Q: What are the two starting sequences?

A: The target is the DUF1491 domain-containing protein from a Rhodospirillaceae bacterium, possibly one domain of it: MAIDRLKTSIWIQAQTRICGLAHIPIFVVKKGDPDAGVVLLKVSSMDGLCRLYSQIRDPSGALAWSQSASGGNRLNDADADAYIEKQKKYDPDIWVVEVEDPNGLYQLDGKEM
The binder is a 64-residue minibinder, which serves as the first reference: SMKEEILRMLNEALSKMRSEEEKVAVRAEQKKIISEGEQGILTDKDAVAMARIVASQMLGIDLQ

Modelled complex:
Amino acid sequence: MAIDRLKTSIWIQAQTRICGLAHIPIFVVKKGDPDAGVVLLKVSSMDGLCRLYSQIRDPSGALAWSQSASGGNRLNDADADAYIEKQKKYDPDIWVVEVEDPNGLYQLDGKEM
Amino acid sequence: SMKEEILRMLNEALSKMRSEEEKVAVRAEQKKIISEGEQGILTDKDAVAMARIVASQMLGIDLQ
């Protein structure tokens, strides 16, 4: 039996508050479906490179993150943005969130798989 | 109650934090979430969920 999901908009709001407390700039680049929109998260090192995380669920139904779009590697901003534009076209309900984290302080809410 | 549950999570999070500035900030944020729940801006369920995520994730971020 699956656990009821938290509304995406509430999760986004929580991230905004957490980042504000930690002085980590965060931006909702594209708003998605507030109830069930999937999150695409870009975490920029502010050196021209970033990591791109796709929201997934682990076998227990818990929130998790995948870097499979980049094979687990950092991307330059151009490649990340191209992928993001492709996903926005394919699924208009996704959220796109960007975090500016040159000091590596932001921690994902959930396991990386 | 919503308020009691949020305060319980606050006390637990604060006991594990190291920075006084961060404790003050987290305490203020939890009060804002409680207020939003009391005003009906957030449902009680959403306010509790918000507070849980903030408290839990802040313990994983280096706030020193």

Q: Where on the target does the binder sit, and how is binding judged?

A: It sits on a helical stretch of the target from Arg5 to Ala22, with a loop around Gly104 to Asp109 at one edge. The surface mixes greasy residues, such as Ile10, Ala14, Ile18 and Leu21, with positive ones: Arg5, Lys7 and Arg17. The binder meets it with its second and third helices. Structures and verdicts alike are computed: each call on binding rests on how a predicted interface scores, not on a measurement.

Q: The first variant carries Asp46His and Gln57Arg, both on the binder's third helix. What happens?

A: In the reference, Asp46 forms a salt bridge with the target's Lys7 and rests against Ile10. Gln57 hydrogen-bonds to Gln15 and to the backbone of Gln107, and lies against Ile18 and Asp109. The variant is predicted to bind much more weakly, and the reference stays. The model doesn't settle on a reliable placement, so the new contacts are unknown. A likely factor is the loss of Asp46's full negative charge near Lys7, though the two mutations can't be separated.

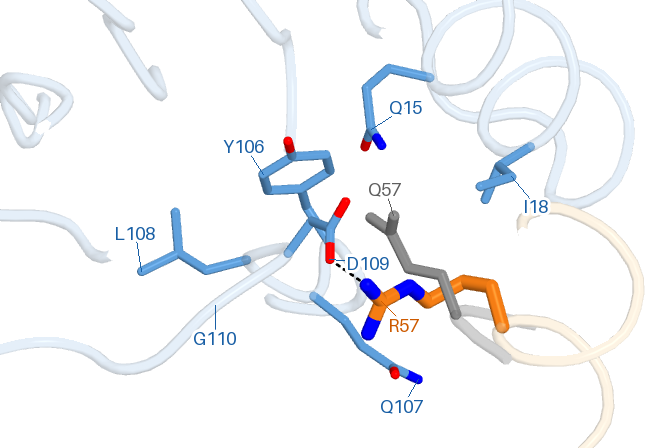
Gln57Arg, with the old side chain in gray, the new one in orange and target residues including Gln15, Ile18 and Gln107 in blue. Each close-up shows one of several predicted models, with close polar atoms joined by dashes; some don't hold up in repeat predictions, and the text doesn't count them.

Q: Next come Met50Ser and Ile53Leu, on the same helix. How do they fare?

A: Met50 lies across the target's Ile10, Gln13, Ala14 and Arg17, while Ile53 touches Leu6 and Ala14. Together the mutations are expected to hurt binding, so neither is kept. The new side chains have no dependable modelled position. Serine is small and polar, so it probably can't replace methionine's greasy reach. Why leucine would matter at 53 is not clear from the contacts.

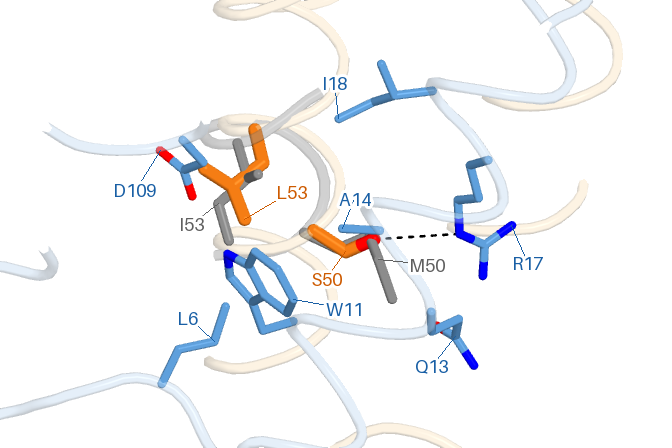
Met50Ser and Ile53Leu, shown with target residues including Leu6, Gln13, Ala14 and Arg17.

Q: What about Ala25Gly, on the second helix, with Met50His?

A: Ala25 only grazes the target's Leu21, and Met50 has the broad contacts already described. Predicted affinity falls sharply, and the reference is unchanged. Again the pose is too uncertain to read new contacts from. Histidine is more polar than methionine, which may suit the greasy part of this patch poorly, but glycine also tends to loosen a helix, so the blame can't be assigned.

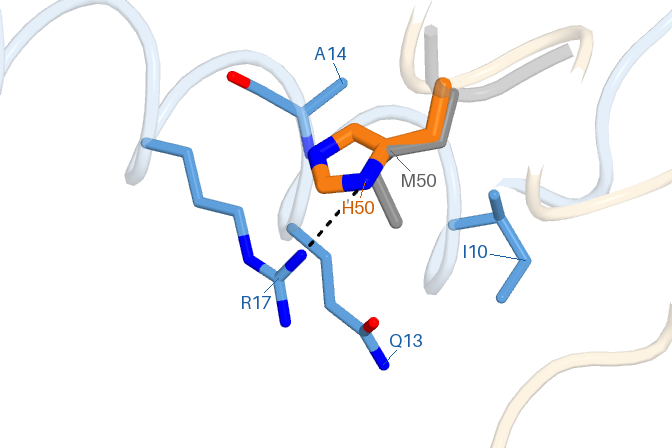
Met50His, shown with the target's Ile10, Gln13, Ala14 and Arg17.

Q: Suppose the variant has Glu36Arg on the second helix and Met50Ala on the third.

A: Glu36 forms a salt bridge with the target's Arg17, which Met50 also touches. This pair is predicted to be very damaging, and it is dropped. No trustworthy contacts are modelled for either new residue. One plausible reason is that arginine at 36 sets positive charge near positive charge, but alanine is also much shorter than methionine, and either change could be costly.

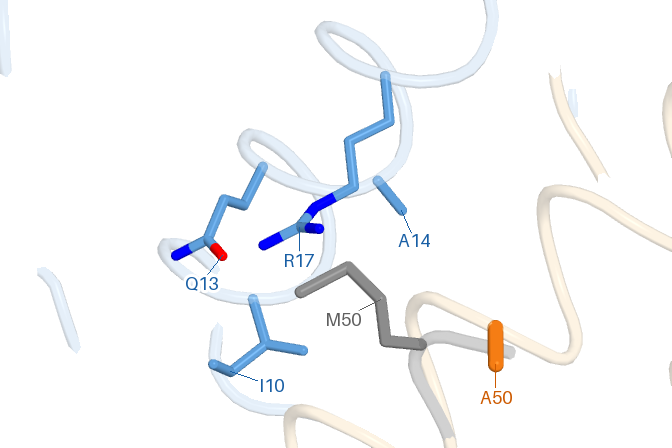
Met50Ala, laid onto the earlier design's pose, with the target's Ile10, Gln13, Ala14 and Arg17.

Q: Glu36Phe and Gln57Tyr put an aromatic ring at each of two positions. What do the predictions say?

A: Glu36 starts with its salt bridge to Arg17, and Gln57 with its hydrogen bonds to Gln15 and the Gln107 backbone. The variant is predicted to bind more weakly, so the reference stands. Phe36 now just brushes Arg17, and Tyr57 keeps only its contact with Ile18. Binder Val26 gains Leu21, but Ile53 loses Leu6 and Val54 loses Ile18. The likely cost is polar: a salt bridge and hydrogen bonds disappear together.

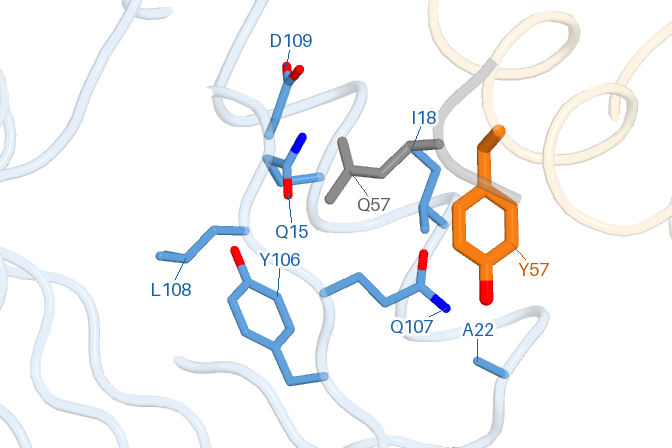
Gln57Tyr, shown with target residues including Gln15, Ile18, Gln107 and Asp109.

Q: And Ala49Glu with Val54Ile, both on the third helix?

A: Ala49 scarcely reaches the target's Leu6, while Val54 sits against Ala14 and Ile18. Here predicted affinity rises by a large margin, and both mutations enter the reference. Glu49 now lies against Leu6, Ile54 meets Arg17 and Ile18, and Ile53 picks up Trp11. One unhelpful change is that binder Lys32 comes close to Arg17, which has the same charge. The extra greasy bulk of isoleucine may help beside Ile18, but the gain belongs to the pair.

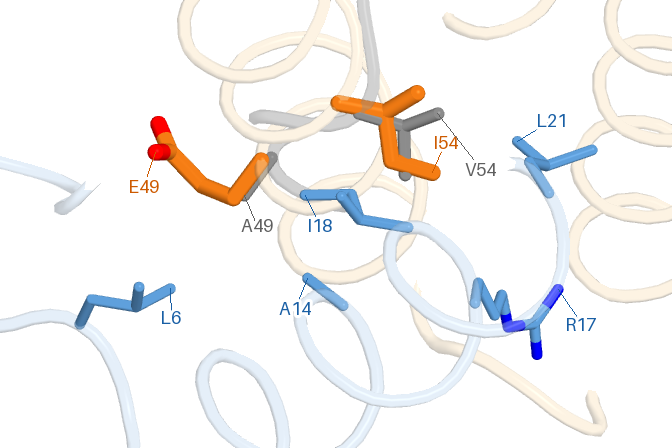
Ala49Glu and Val54Ile, shown with the target's Leu6, Ala14, Arg17, Ile18 and Leu21.

Q: On this new reference, what do Glu36Trp and Gln57Glu do?

A: Glu36 still pairs with Arg17, and Gln57 still holds its hydrogen bonds to Gln15 and the Gln107 backbone. The two mutations are expected to hurt badly, and they are not carried forward. The variant's contacts can't be read with confidence. Tryptophan has no negative charge to offer Arg17, which probably matters, while glutamate at 57 places a charge near the target's Asp109 and may add its own penalty.

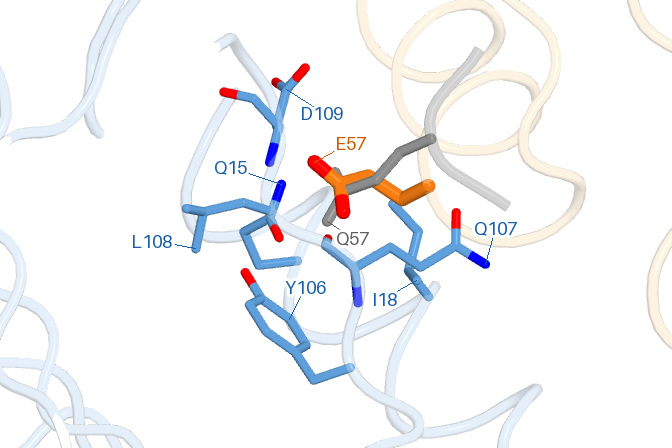
Gln57Glu, laid onto the earlier design's pose, with target residues including Gln15, Ile18, Gln107 and Asp109.

Q: Glu36Arg returns, this time with Met58Asn on the third helix. Does the new partner change the picture?

A: Glu36 has its salt bridge to Arg17, and Met58 lightly touches the target's Ile18 and Leu21. Predicted binding is again far weaker, and the reference holds. With no reliable pose, the new contacts stay unknown. Like charges at 36 and Arg17 fit this result as they fit the earlier one, yet polar asparagine beside two greasy residues could also contribute.

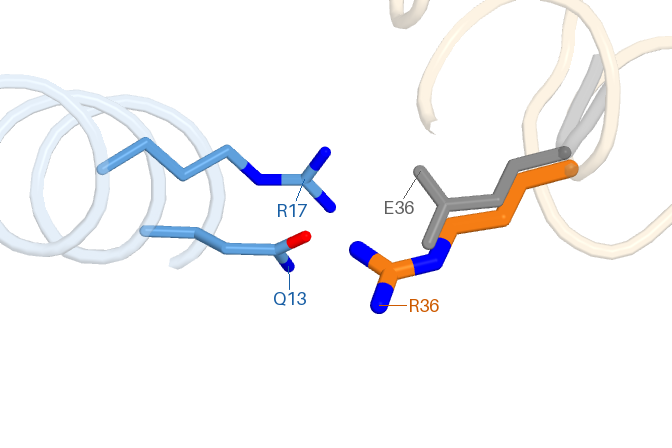
Glu36Arg, laid onto the earlier design's pose, with the target's Gln13 and Arg17.

Q: What if Ile53 becomes leucine and the newly added Ile54 becomes tryptophan?

A: Ile53 touches the target's Leu6, Trp11 and Ala14, and Ile54 rests on Arg17 and Ile18. Ile53Leu and Ile54Trp together are predicted to be severely damaging, so both isoleucines remain. The model gives no firm placement for the replacements. Tryptophan is much larger than isoleucine and may simply not fit, though that is a guess from size alone.

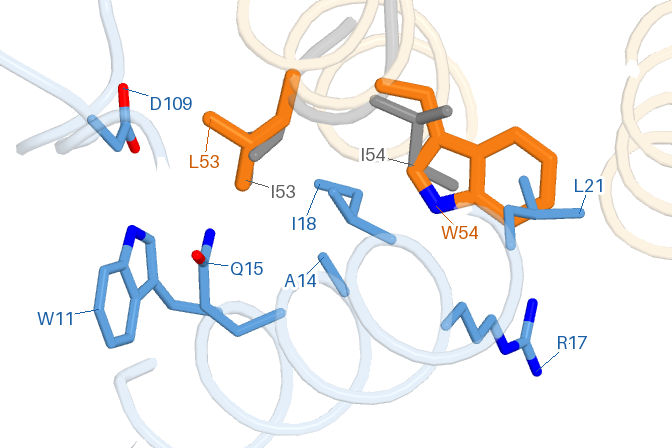
Ile53Leu and Ile54Trp, shown with target residues including Trp11, Ala14, Arg17 and Ile18.

Q: A variant with Met50Lys and Ile54Phe keeps length at one position and greasiness at the other. Is that enough?

A: Met50 spans Ile10, Gln13, Ala14 and Arg17 on the target, next to Ile54 on Arg17 and Ile18. The prediction is much weaker binding, and the reference is kept. No new contact is modelled with confidence. Lysine is long like methionine but positively charged, an awkward property near Arg17. Phenylalanine's added size may also count against it.

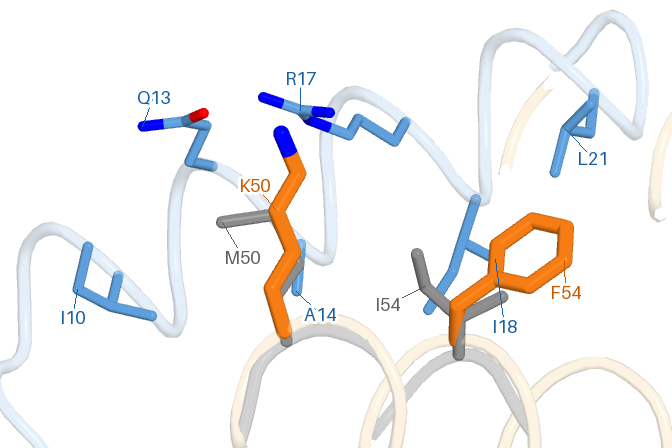
Met50Lys and Ile54Phe, laid onto the earlier design's pose, with target residues including Ile10, Ala14, Arg17 and Ile18.

Q: Ile54Val restores the starting residue at 54, and Gln57Tyr comes with it. What follows?

A: Ile54 contacts Arg17 and Ile18, and Gln57 makes its hydrogen bonds to Gln15 and the Gln107 backbone. Predicted affinity drops steeply, and neither mutation is adopted. Val54 merely skims Ile18 and Leu21, and Tyr57 is left with Ile18. Ile53 loses Trp11, although Ile33 gains Arg17. The missing hydrogen bonds at 57 are a reasonable suspect, as is valine's smaller size, and the pair doesn't tell them apart.

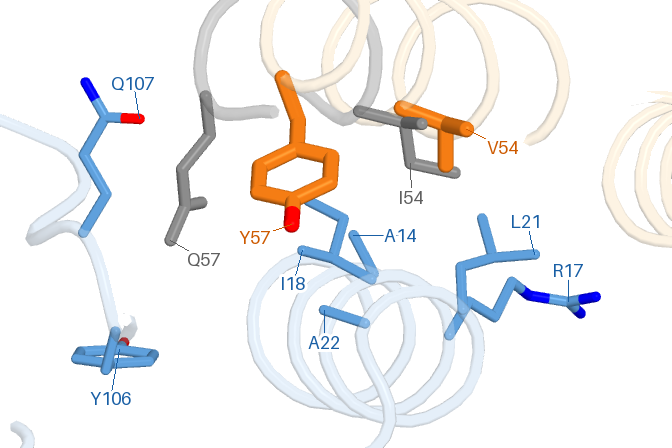
Ile54Val and Gln57Tyr, shown with target residues including Ala14, Arg17, Ile18 and Gln107.

Q: Val26Leu, on the second helix, is joined by Lys45Asp at the start of the third. What is their effect?

A: Val26 lies against the target's Leu21, and Lys45 just reaches Arg5. The variant is predicted to bind more tightly, and both mutations join the reference. The contacts look thinner, if anything: Leu26 only skims Leu21, and Asp45 has no lasting contact. However, Lys32 no longer crowds Arg17. Replacing a positive charge near Arg5 with a negative one may explain part of the gain.

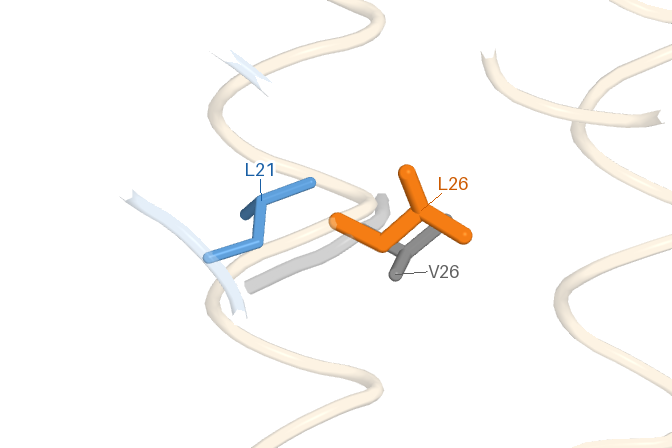
Val26Leu, shown with the target's Leu21.

Q: Two glutamates on the second helix change next: Glu22Tyr and Glu29Leu. Does losing their charge matter?

A: Glu22 has no steady contact, whereas Glu29 both touches Arg17 and forms a salt bridge with it. The pair is predicted to be advantageous, and it is carried forward. Tyr22 now rests on the target's Ala22, and Leu29 stays against Arg17 without the salt bridge. Binder Ala25 gains Leu21, and Ile61 gains Ala22 and Gln107. The added greasy contact probably outweighs the lost charge pairing, but the two mutations share the credit.

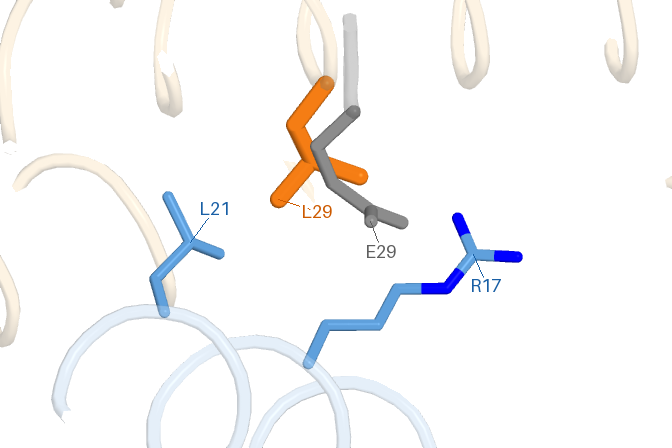
Glu29Leu, shown with the target's Arg17 and Leu21.

Q: How does the reference respond to Glu21Asn and Tyr22Phe?

A: Glu21 faintly touches the target's His23, and Tyr22 lies on Ala22. The two are predicted to be tolerated, with affinity about the same, so the reference is left as it is. Asn21 loses its slight contact, while Phe22 still covers Ala22. Leu29 gains Leu21, and Gln64 gains Gln107. Since phenylalanine keeps the aromatic ring, the ring may matter more here than tyrosine's hydroxyl.

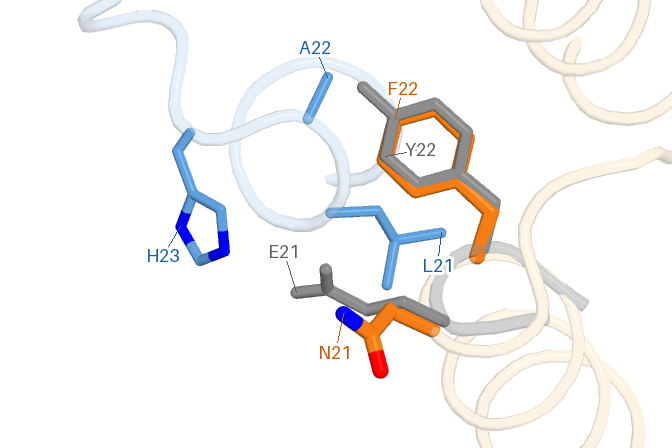
Glu21Asn and Tyr22Phe, shown with the target's Leu21, Ala22 and His23.

Q: Asp46Lys and Gln57Ser revisit two positions on the third helix. What comes of them?

A: Asp46 pairs with Lys7 and rests against Ile10, and Gln57 has its hydrogen bonds to Gln15 and the Gln107 backbone. This variant is predicted to bind far more weakly, and the reference survives. Lys46 still touches Ile10 but loses the salt bridge, and Ser57 keeps only Ile18. Leu29's new contact with Leu21 doesn't make up for this. Lysine facing Lys7 is a likely problem, alongside the lost hydrogen bonds.

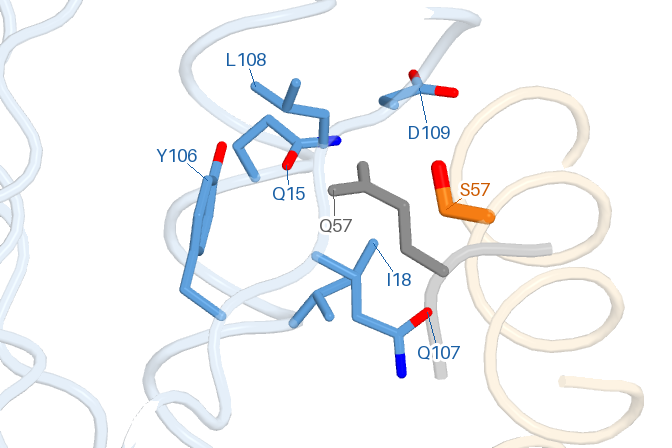
Gln57Ser, shown with target residues including Gln15, Ile18, Gln107 and Asp109.

Q: What do Tyr22Lys and Asp45Gln do?

A: Tyr22 covers the target's Ala22, and Asp45 has no steady partner. Predicted affinity falls heavily, and both mutations are rejected. The modelled pose is too unsure to show what replaces the old contacts. Lysine gives up the aromatic ring that tyrosine and phenylalanine share, which may be the main loss, though the change at 45 can't be excluded.

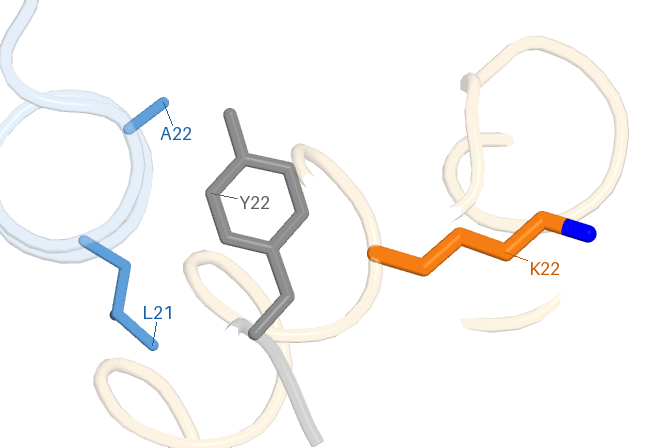
Tyr22Lys, laid onto the earlier design's pose, with the target's Leu21 and Ala22.

Q: Which design is the best overall, then?

A: It is the reference carrying Glu22Tyr, Val26Leu, Glu29Leu, Lys45Asp, Ala49Glu and Val54Ile, and it is predicted to bind far more tightly than the start. In its modelled interface, Glu49 forms a salt bridge with Arg5, and Gln64 hydrogen-bonds to Gln107 and to the backbone of Gly104 and Leu105. Whether it binds in reality is unknown. Its sequence is: SMKEEILRMLNEALSKMRSEEYKVALRALQKKIISEGEQGILTDDDAVEMARIIASQMLGIDLQ

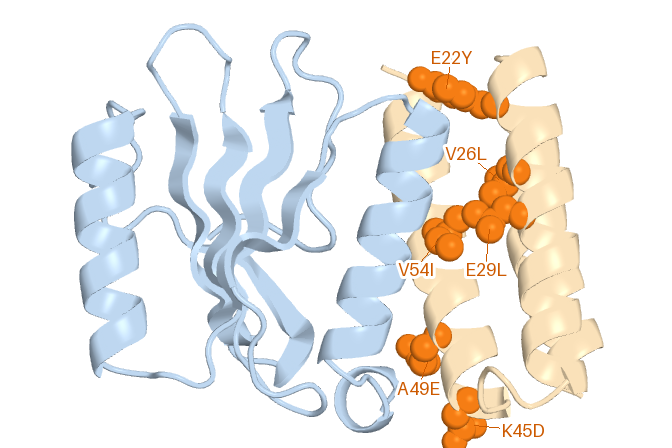
The whole final complex, with the target in pale blue, the binder in pale orange and the side chains that differ from the start as orange spheres.

Q: What does this target want from a binder?

A: The predictions favor a greasy center with charges matched around it. Position 50 suits a long, uncharged, greasy side chain: methionine lies across Ile10, Ala14 and Arg17, and serine, histidine, alanine and lysine all appear in weaker variants. Isoleucine is favored at 53 and 54. Leucine at 53, and valine, tryptophan or phenylalanine at 54, occur only in losing combinations once isoleucine is in place.

Around that center, negative charge seems to suit the target's positive residues: Asp46 for Lys7, Glu49 for Arg5 and Glu36 for Arg17. Arginine, phenylalanine and tryptophan at 36 all come with weaker predictions, as do histidine and lysine at 46. The rule has limits, since Glu29Leu gives up a salt bridge to Arg17 within a winning pair.

At 57, glutamine is best kept for its hydrogen bonds to Gln15 and the Gln107 backbone; arginine, tyrosine, glutamate and serine all accompany losses. At 22, an aromatic ring over the target's Ala22 looks favorable, and lysine doesn't. The main things to avoid are positive charge facing Arg17 or Lys7, and polar or shortened side chains at 50. Because every variant changes two positions at once, these remain leanings, not isolated effects.